# Fitting a nanobody to the helical face of FliS

A tyrosine stands out on one helical face of FliS, a flagellar secretion chaperone from Clostridia. Its ring lies beside an isoleucine and a leucine, forming a hydrophobic patch bordered by aspartates and glutamates. The binder considered here is a 115-residue nanobody modelled against this face.

Target sequence: MADVNPYQAYLQNTVMMANHKELPALLYDGVLKFLGRAQKAIEAGEVPAAHEALIRAQEIINHLHATLDRNYEISADLAAIYEYCLRRLAEANLKKDAAIVAEVAELIKDLASTWRQAMARVGTNGAASGGS

Starting nanobody: QVQLQESGGGLVQAGGSLRLSCAVSGITVSSYRMYWYRQAPGKQRELVAIIFGQGSTNYADSAKGRFTISRDNTKNTVYLQMDNLKPEDTAVYYCNAKRRGVSYWGQGTQVTVSS

This is the structural model for those sequences.
Amino acid sequence: MADVNPYQAYLQNTVMMANHKELPALLYDGVLKFLGRAQKAIEAGEVPAAHEALIRAQEIINHLHATLDRNYEISADLAAIYEYCLRRLAEANLKKDAAIVAEVAELIKDLASTWRQAMARVGTNGAASGGS
Amino acid sequence: QVQLQESGGGLVQAGGSLRLSCAVSGITVSSYRMYWYRQAPGKQRELVAIIFGQGSTNYADSAKGRFTISRDNTKNTVYLQMDNLKPEDTAVYYCNAKRRGVSYWGQGTQVTVSS
Repeated sequence: MADVNPYQAYLQNTVMMANHKELPALLYDGVLKFLGRAQKAIEAGEVPAAHEALIRAQEIINHLHATLDRNYEISADLAAIYEYCLRRLAEANLKKDAAIVAEVAELIKDLASTWRQAMARVGTNGAASGGS
Repeated sequence: QVQLQESGGGLVQAGGSLRLSCAVSGITVSSYRMYWYRQAPGKQRELVAIIFGQGSTNYADSAKGRFTISRDNTKNTVYLQMDNLKPEDTAVYYCNAKRRGVSYWGQGTQVTVSS
């Protein structure tokens, strides 16, 4: 485990050190909750509920995008993924297409898993050692 | 064992074109997000392009309109077509595959654009 995980460095220098209340992984869980609601609403033909759930998911992703610290290489990757997810969710909402919602959910699950792995490494090293 | 092998780099005159290839073994390119990154001497590595598993793409501003990422699933290979090259495109270009918190890197291929 020679190289510092870029997610771990980002967490230590921006989220944990700044004492932010909203960790990326918790925000990803919120996105997944609303995407799940949207899938169910679409399958049930409940258009207003689907719309509301998709808007709520997009609001969280917009927040994640807007709060990126652009001083880090990983932020360009995250920005590209967030921009893609926002485009796809707008299309899903227009078409009421649950398959597009599932696609975005898989991407968000991937990000959440990545952040939790990085969080586990930070936690085992403590705040002071931060990423050995 | 996963290997990503870049090729196609070299010296090219400004305004010219190159096509980079990333031959992949050990994983299926369509199951991963596939990336091109580049790093010029003394600079941070920067994202160039992404192709997502379902085939949609995204580009950095510096690459839009000049570079095209593509994929051939039968050859398990990812490409970066680079047109209208400029001296500022001079860098080592890296192929990268990401999925579920796992990241694989190639060794890089040098692109040098002379004025």

Every structure is a model, and whether a substitution helps, harms or leaves binding alone is decided by calculation, not by experiment. Residues are numbered sequentially along each chain, without an antibody numbering scheme.

At the start, nanobody F52 in CDR2 rests against the target's Y84 and L107, while R33 and Y35 in CDR1 reach the target's D110 and D77. Each candidate is made from, and compared with, the best design so far, called the working design. All substitutions are in the nanobody.

## 1. Y35M/R100E

Y35 lies against the target's D77 and hydrogen-bonds to it, while R100 in CDR3 bonds through its backbone to the target's D110. With both replaced, predicted binding is greatly reduced, and the starting design stays. No reliable complex emerges. Methionine lacks the tyrosine hydroxyl, and glutamate brings negative charge to an acidic surface, so either could be responsible.

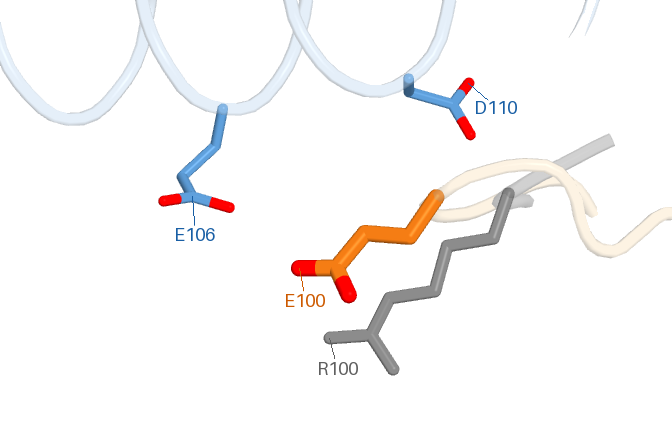
R100E near target E106 and D110, with the old side chain gray, the new one orange and target residues blue. The close-ups each come from a single predicted structure, whose polar contacts are dashed; the text goes by what most predictions agree on, which may be fewer bonds.

## 2. S103I

S103 in CDR3 has no consistent contact with FliS. Isoleucine here improves predicted binding, and the candidate becomes the working design. The new side chain meets the target's P6, and nanobody R100 gains a backbone hydrogen bond to target Q117. A larger nonpolar group probably helps by covering a proline ring that serine leaves unused.

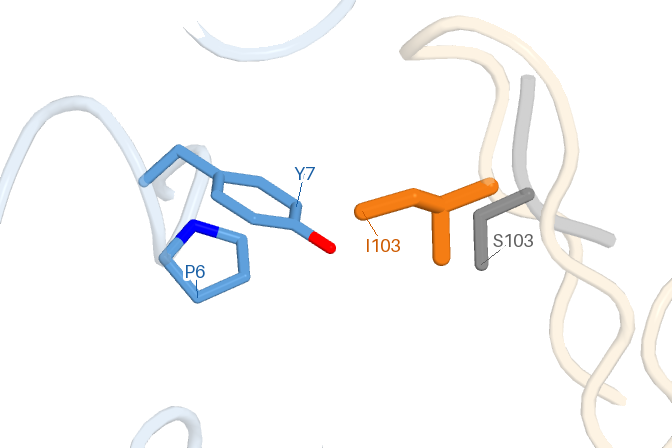
S103I beside target P6 and Y7.

## 3. F52M

In the working design, F52 touches the target's I81, Y84 and L107. The methionine variant is expected to be a weaker binder and is set aside. Of these partners it keeps only Y84, although nanobody N58 gains a hydrogen bond to the backbone of target A80. In this setting, the flexible chain seems to cover the patch less fully than the ring.

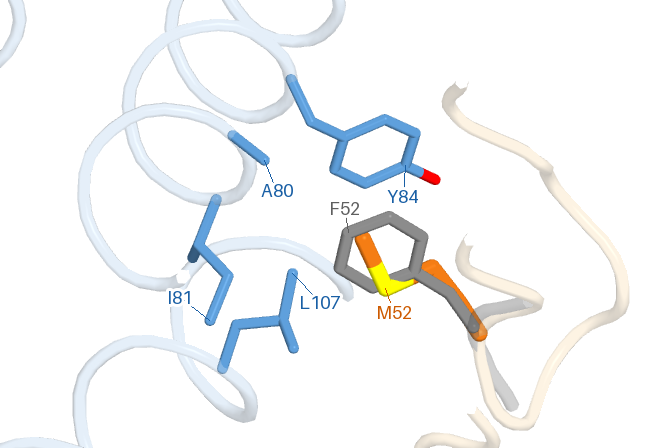
F52M with target A80, I81, Y84 and L107.

## 4. F52I

The same ring, spanning the target's I81, Y84 and L107, now gives way to isoleucine. Predicted binding is sharply reduced, so F52 stays. The model cannot place the nanobody with confidence. Hydrophobicity alone appears insufficient, perhaps because a short, branched side chain fits the patch poorly.

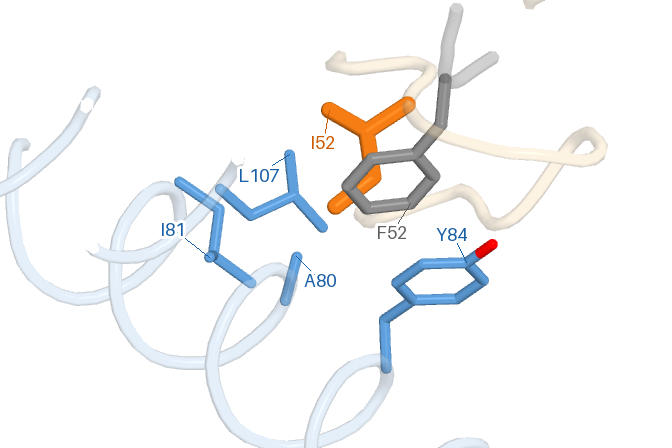
F52I with target A80, I81, Y84 and L107.

## 5. Y35R

Arginine replaces the CDR1 tyrosine that lies against target D77 and hydrogen-bonds to it. This candidate is expected to be a much weaker binder and is discarded. It has no dependable binding geometry. Although arginine could in principle pair with the aspartate, the site seems to need tyrosine's rigid ring and well-placed hydroxyl more than an opposite charge.

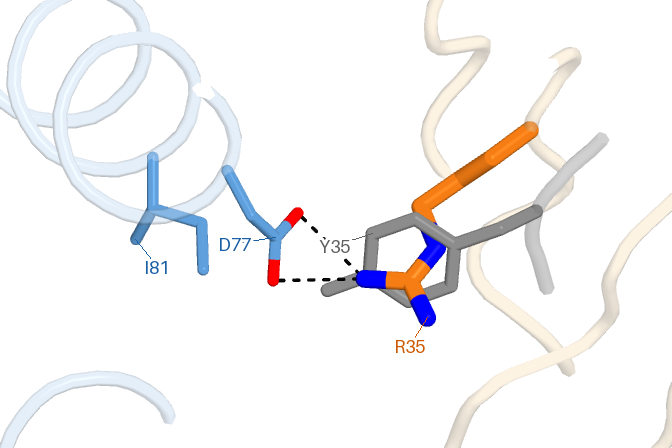
Y35R near target D77 and I81.

## 6. I50H/R100H

I50 in CDR2 only grazes the target's D77 and A80, and the backbone of R100 bonds to target D110 and Q117. Histidine at both positions greatly reduces predicted binding, and neither is kept. No convincing complex forms. A polar ring may fit badly at 50, or the largely neutral histidine may be a poor stand-in for arginine at 100.

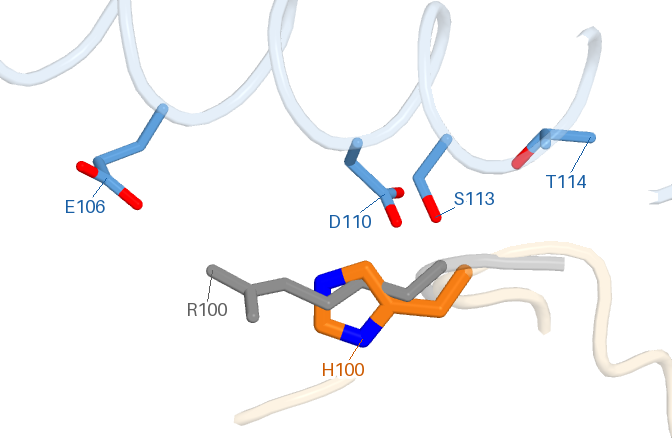
R100H with target E106, D110, S113 and T114.

## 7. R100I

Here R100, with its backbone bonds to target D110 and Q117, is changed alone. Predicted binding is again much reduced, and arginine is retained. Isoleucine keeps the bond to D110 and leans against target D110 and S113, but the Q117 bond disappears, as does the backbone bond from nanobody G101 to target T114. Arginine may help position the loop and complement the acidic surface, even without a modelled salt bridge.

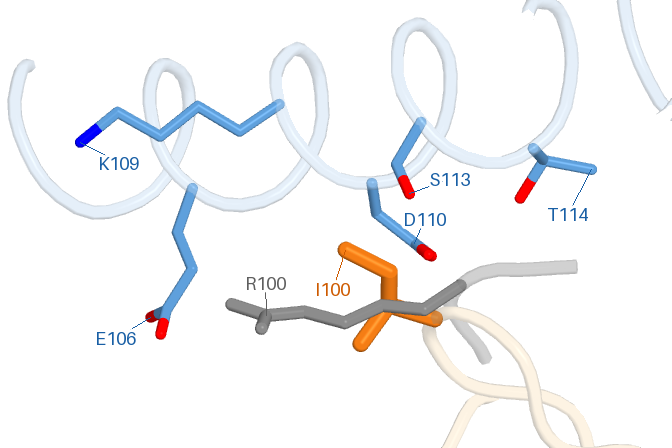
R100I among target E106, K109, D110, S113 and T114.

## 8. Q54R/N58Y

In CDR2, Q54 hydrogen-bonds to the target's Y84 and E103, whereas N58 merely brushes its A80, E83 and R87. Predicted binding is improved, and both substitutions enter the working design. R54 gives up the glutamine's hydrogen bonds but lies along target E103 and forms a salt bridge with E106. Y58 covers target A80 and hydrogen-bonds to E83. Both longer side chains plausibly help by reaching the acidic border, though their shares cannot be separated.

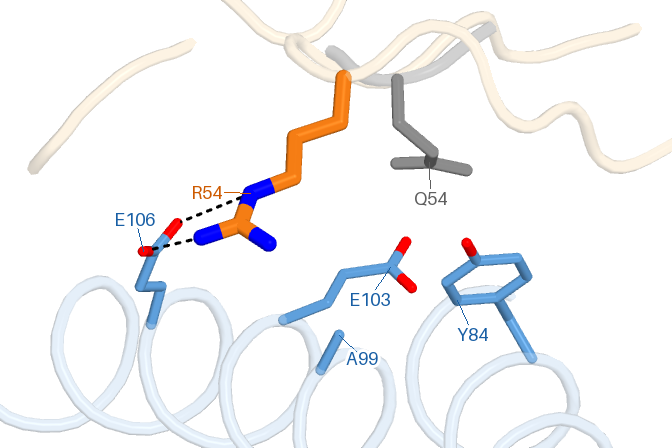
Q54R with target Y84, A99, E103 and E106.

## 9. S31T

S31 in CDR1 makes no lasting contact with the target. With threonine, predicted binding is essentially unchanged, and the working design keeps serine. Threonine finds no steady partner either, so its extra methyl group presumably has little to affect.

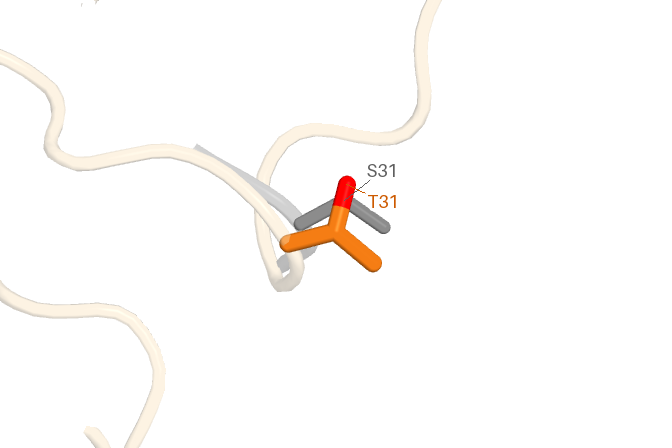
S31T, with no target residue close enough to be drawn.

## 10. Y35N/Y58L

Two tyrosines are replaced: Y35, which bonds to target D77, and Y58, which covers target A80 and bonds to E83. The result is expected to be a far weaker binder, so both tyrosines remain. Its placement on FliS is uncertain. Asparagine may be too short for D77, and leucine cannot hydrogen-bond to E83, but the cost of each is unknown.

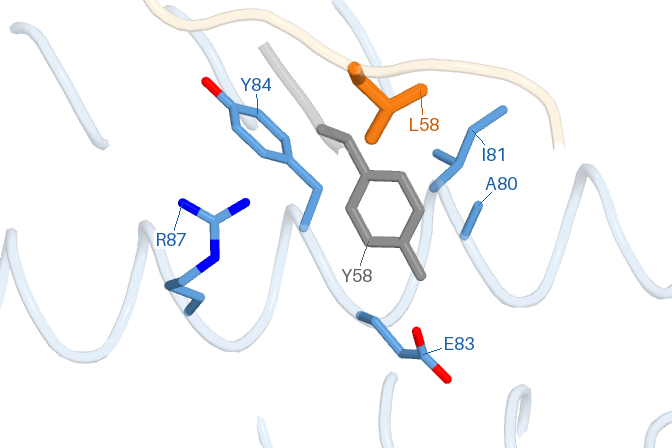
Y58L with target A80, I81, E83, Y84 and R87.

## 11. F52D

F52, now resting on the target's Y84 and L107, becomes aspartate. Predicted binding is greatly reduced, and the candidate is dropped. The model finds no trustworthy arrangement. Burying a carboxylate against a hydrophobic patch is probably costly, especially with acidic target residues nearby.

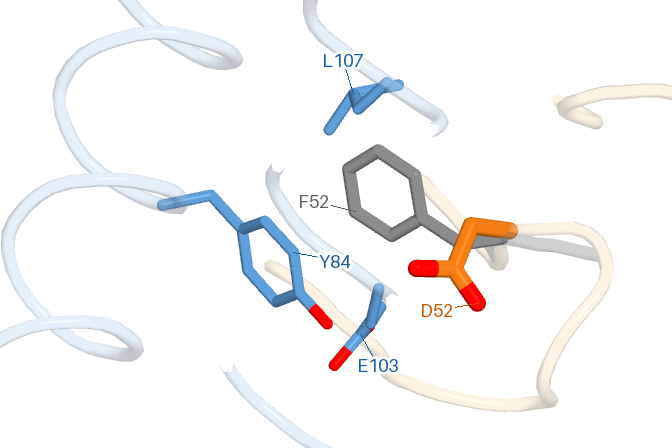
F52D with target Y84, E103 and L107, the variant laid onto the earlier design's pose.

## 12. R33A/F52G

R33 touches the target's I81 and L107 and forms a salt bridge with D110, while F52 contacts target Y84 and L107. Trimming both gives what is expected to be a much weaker binder, which is not kept. The nanobody is modelled in a different position, with A33 against target A44 and G52 skimming A44 and G45. Losing both large side chains probably leaves too little to hold it at the original site.

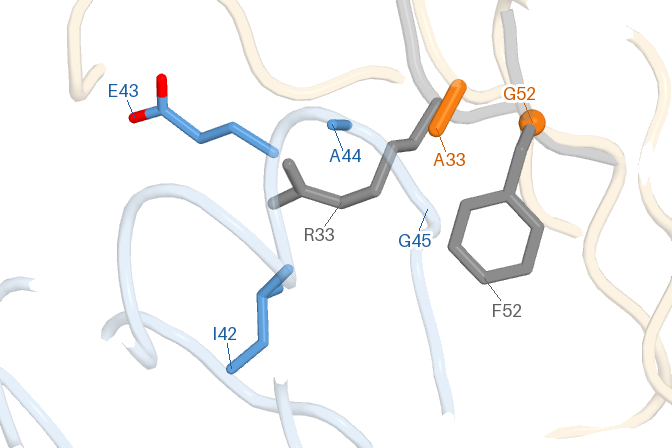
R33A/F52G near target I42, E43, A44 and G45, the old binder laid onto the new pose.

## 13. I50Q/F52R

I50 lightly touches target D77 and A80, and F52 sits on target Y84 and L107. With glutamine and arginine in their places, predicted binding is sharply reduced, and the working design stands. No credible complex is obtained. The acidic border may welcome positive charge, but this pair puts polar groups over the hydrophobic centre, a likely mismatch.

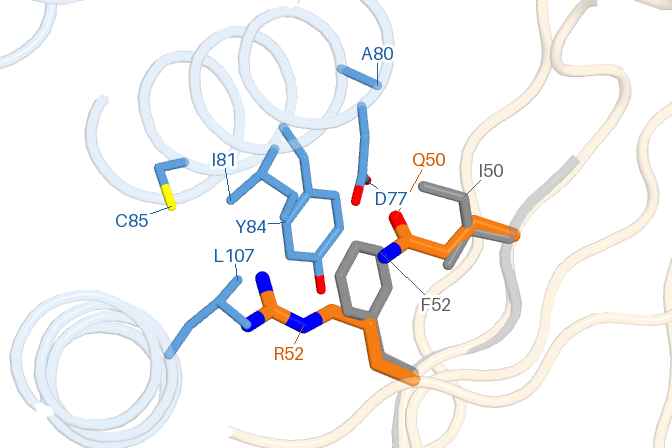
I50Q/F52R with target D77, A80, I81, Y84, C85 and L107, the variant laid onto the earlier design's pose.

## 14. F52M

Methionine again replaces the ring that contacts target Y84 and L107, this time in a nanobody carrying R54 and Y58. Predicted binding is about unchanged, and F52 is retained. M52 keeps both partners, although nanobody R33 loses touch with target I81. The contrast with candidate 3 suggests that tolerance depends on the neighbours: the altered CDR2 may hold methionine where it can still reach L107.

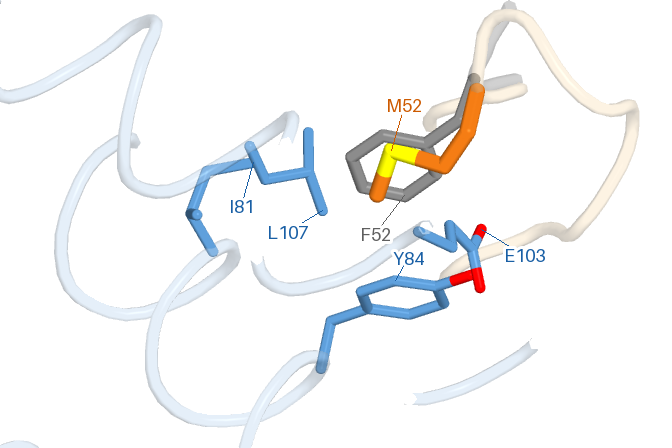
F52M with target I81, Y84, E103 and L107.

## 15. F52Y/S56N

F52 contacts target Y84 and L107, and S56 in CDR2 both touches and hydrogen-bonds to that same Y84. This candidate is expected to be a far weaker binder and is set aside. Y52 and N56 preserve all of those interactions, so the contacts do not explain the loss. Crowding or a buried hydroxyl is possible, but unproven.

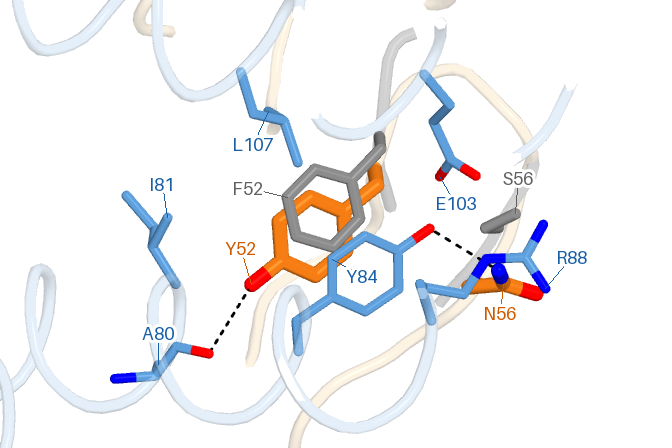
F52Y/S56N with target A80, I81, Y84, R88, E103 and L107.

## 16. Y35W/F52I

The substitutions replace Y35, partner of target D77, and F52, partner of target Y84 and L107. Predicted binding is greatly reduced, and neither is carried forward. I52 keeps the ring's partners, but W35 meets target I81 instead of D77, which nanobody Y37 takes over. Nanobody R33 loses target I81, R54 its salt bridge to target E106, and S56 its bond to target Y84. The altered shapes seem to unsettle the wider interface, though F52I already fares badly alone in candidate 4.

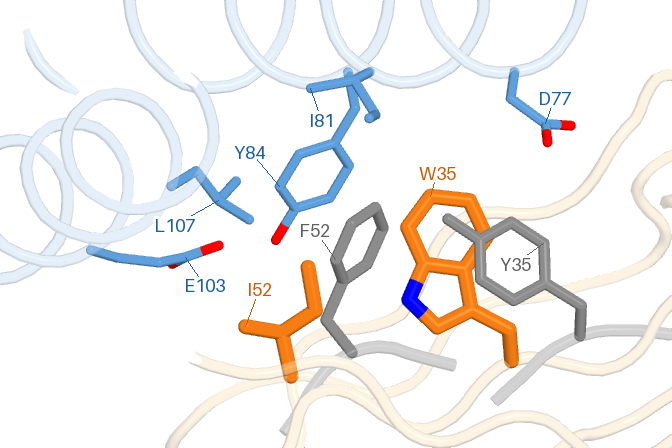
Y35W/F52I with target D77, I81, Y84, E103 and L107.

## 17. R33H

R33 runs past the target's I81 and L107 to form its salt bridge with D110. With histidine, predicted binding is much reduced, so arginine stays. H33 touches L107 and hydrogen-bonds to D110, while nanobody R99 supplies a salt bridge there. Nanobody Y37 bonds to target D77 as Y35 lets go, and framework R45 loses its salt bridge to target E73. Arginine's length and charge probably keep these distant contacts aligned.

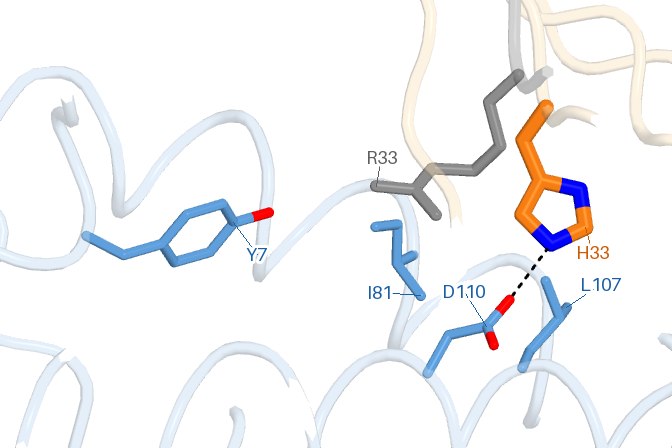
R33H with target Y7, I81, L107 and D110.

## 18. I50L/S56G

I50 makes only glancing contact with target D77 and A80, while S56 lies against target Y84 and hydrogen-bonds to it. Predicted binding is greatly improved, and this candidate becomes the working design. The new residues themselves touch little: L50 grazes target A80 and I81, and G56 grazes Y84. The gains lie elsewhere, as nanobody F52 regains target I81, Y58 settles against target E83, and Y37 meets target E73. A reshaped side chain at 50 and extra room at 56 may let the surfaces sit closer, but neither substitution is tested alone.

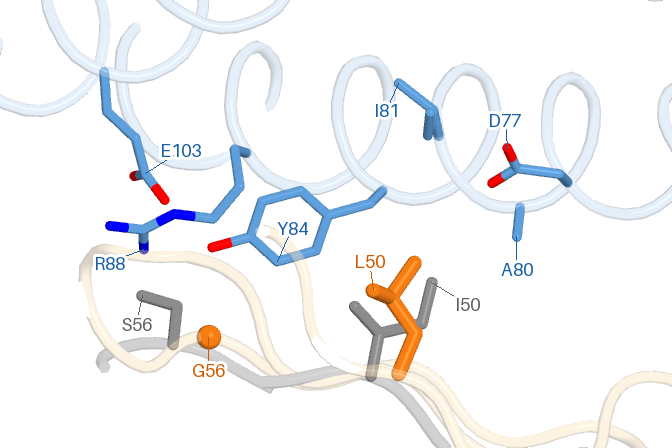
I50L/S56G with target D77, A80, I81, Y84, R88 and E103.

## What this target wants from a binder

The best design is candidate 18, which carries I50L/Q54R/S56G/N58Y/S103I. Its interface is modelled with confidence, and it is expected to be a much stronger binder than the starting nanobody.

Final nanobody: QVQLQESGGGLVQAGGSLRLSCAVSGITVSSYRMYWYRQAPGKQRELVALIFGRGGTYYADSAKGRFTISRDNTKNTVYLQMDNLKPEDTAVYYCNAKRRGVIYWGQGTQVTVSS

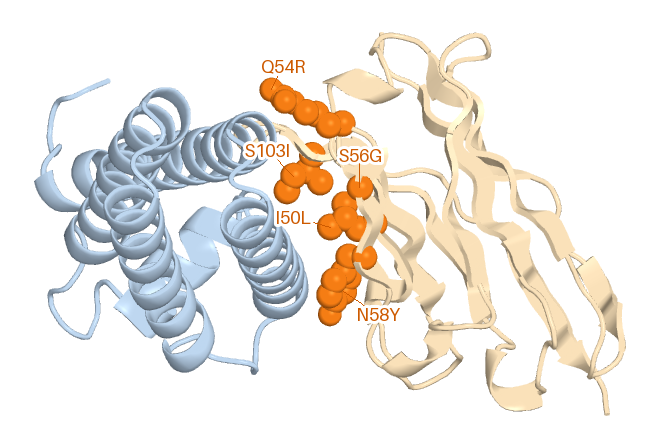
The final complex, with the target pale blue, the binder pale orange and the side chains that differ from the start shown as orange spheres.

At the centre, the predictions favor phenylalanine at nanobody position 52, covering the target's I81, Y84 and L107. Methionine matches it in only one of two settings. Leucine at 50 and glycine at 56 are favored as a pair, apparently for the fit they allow their neighbours.

Around the acidic border, they favor long side chains with positive charges or hydroxyls. Nanobody R33 pairs with target D110 and Y35 with target D77. R54 and Y58, introduced together, reach target E106 and E83, while the untested R45 pairs with target E73. In CDR3, arginine is preferred at 100, where the loop backbone bonds to target D110, T114 and Q117, and a nonpolar side chain at 103 suits target P6.

The predictions argue against charged or branched residues at 52, against replacing Y35, and against exchanging R33 or R100 for shorter, neutral side chains. Matching a charge or keeping a hydrogen bond is not enough if the rest of the interface fits less well.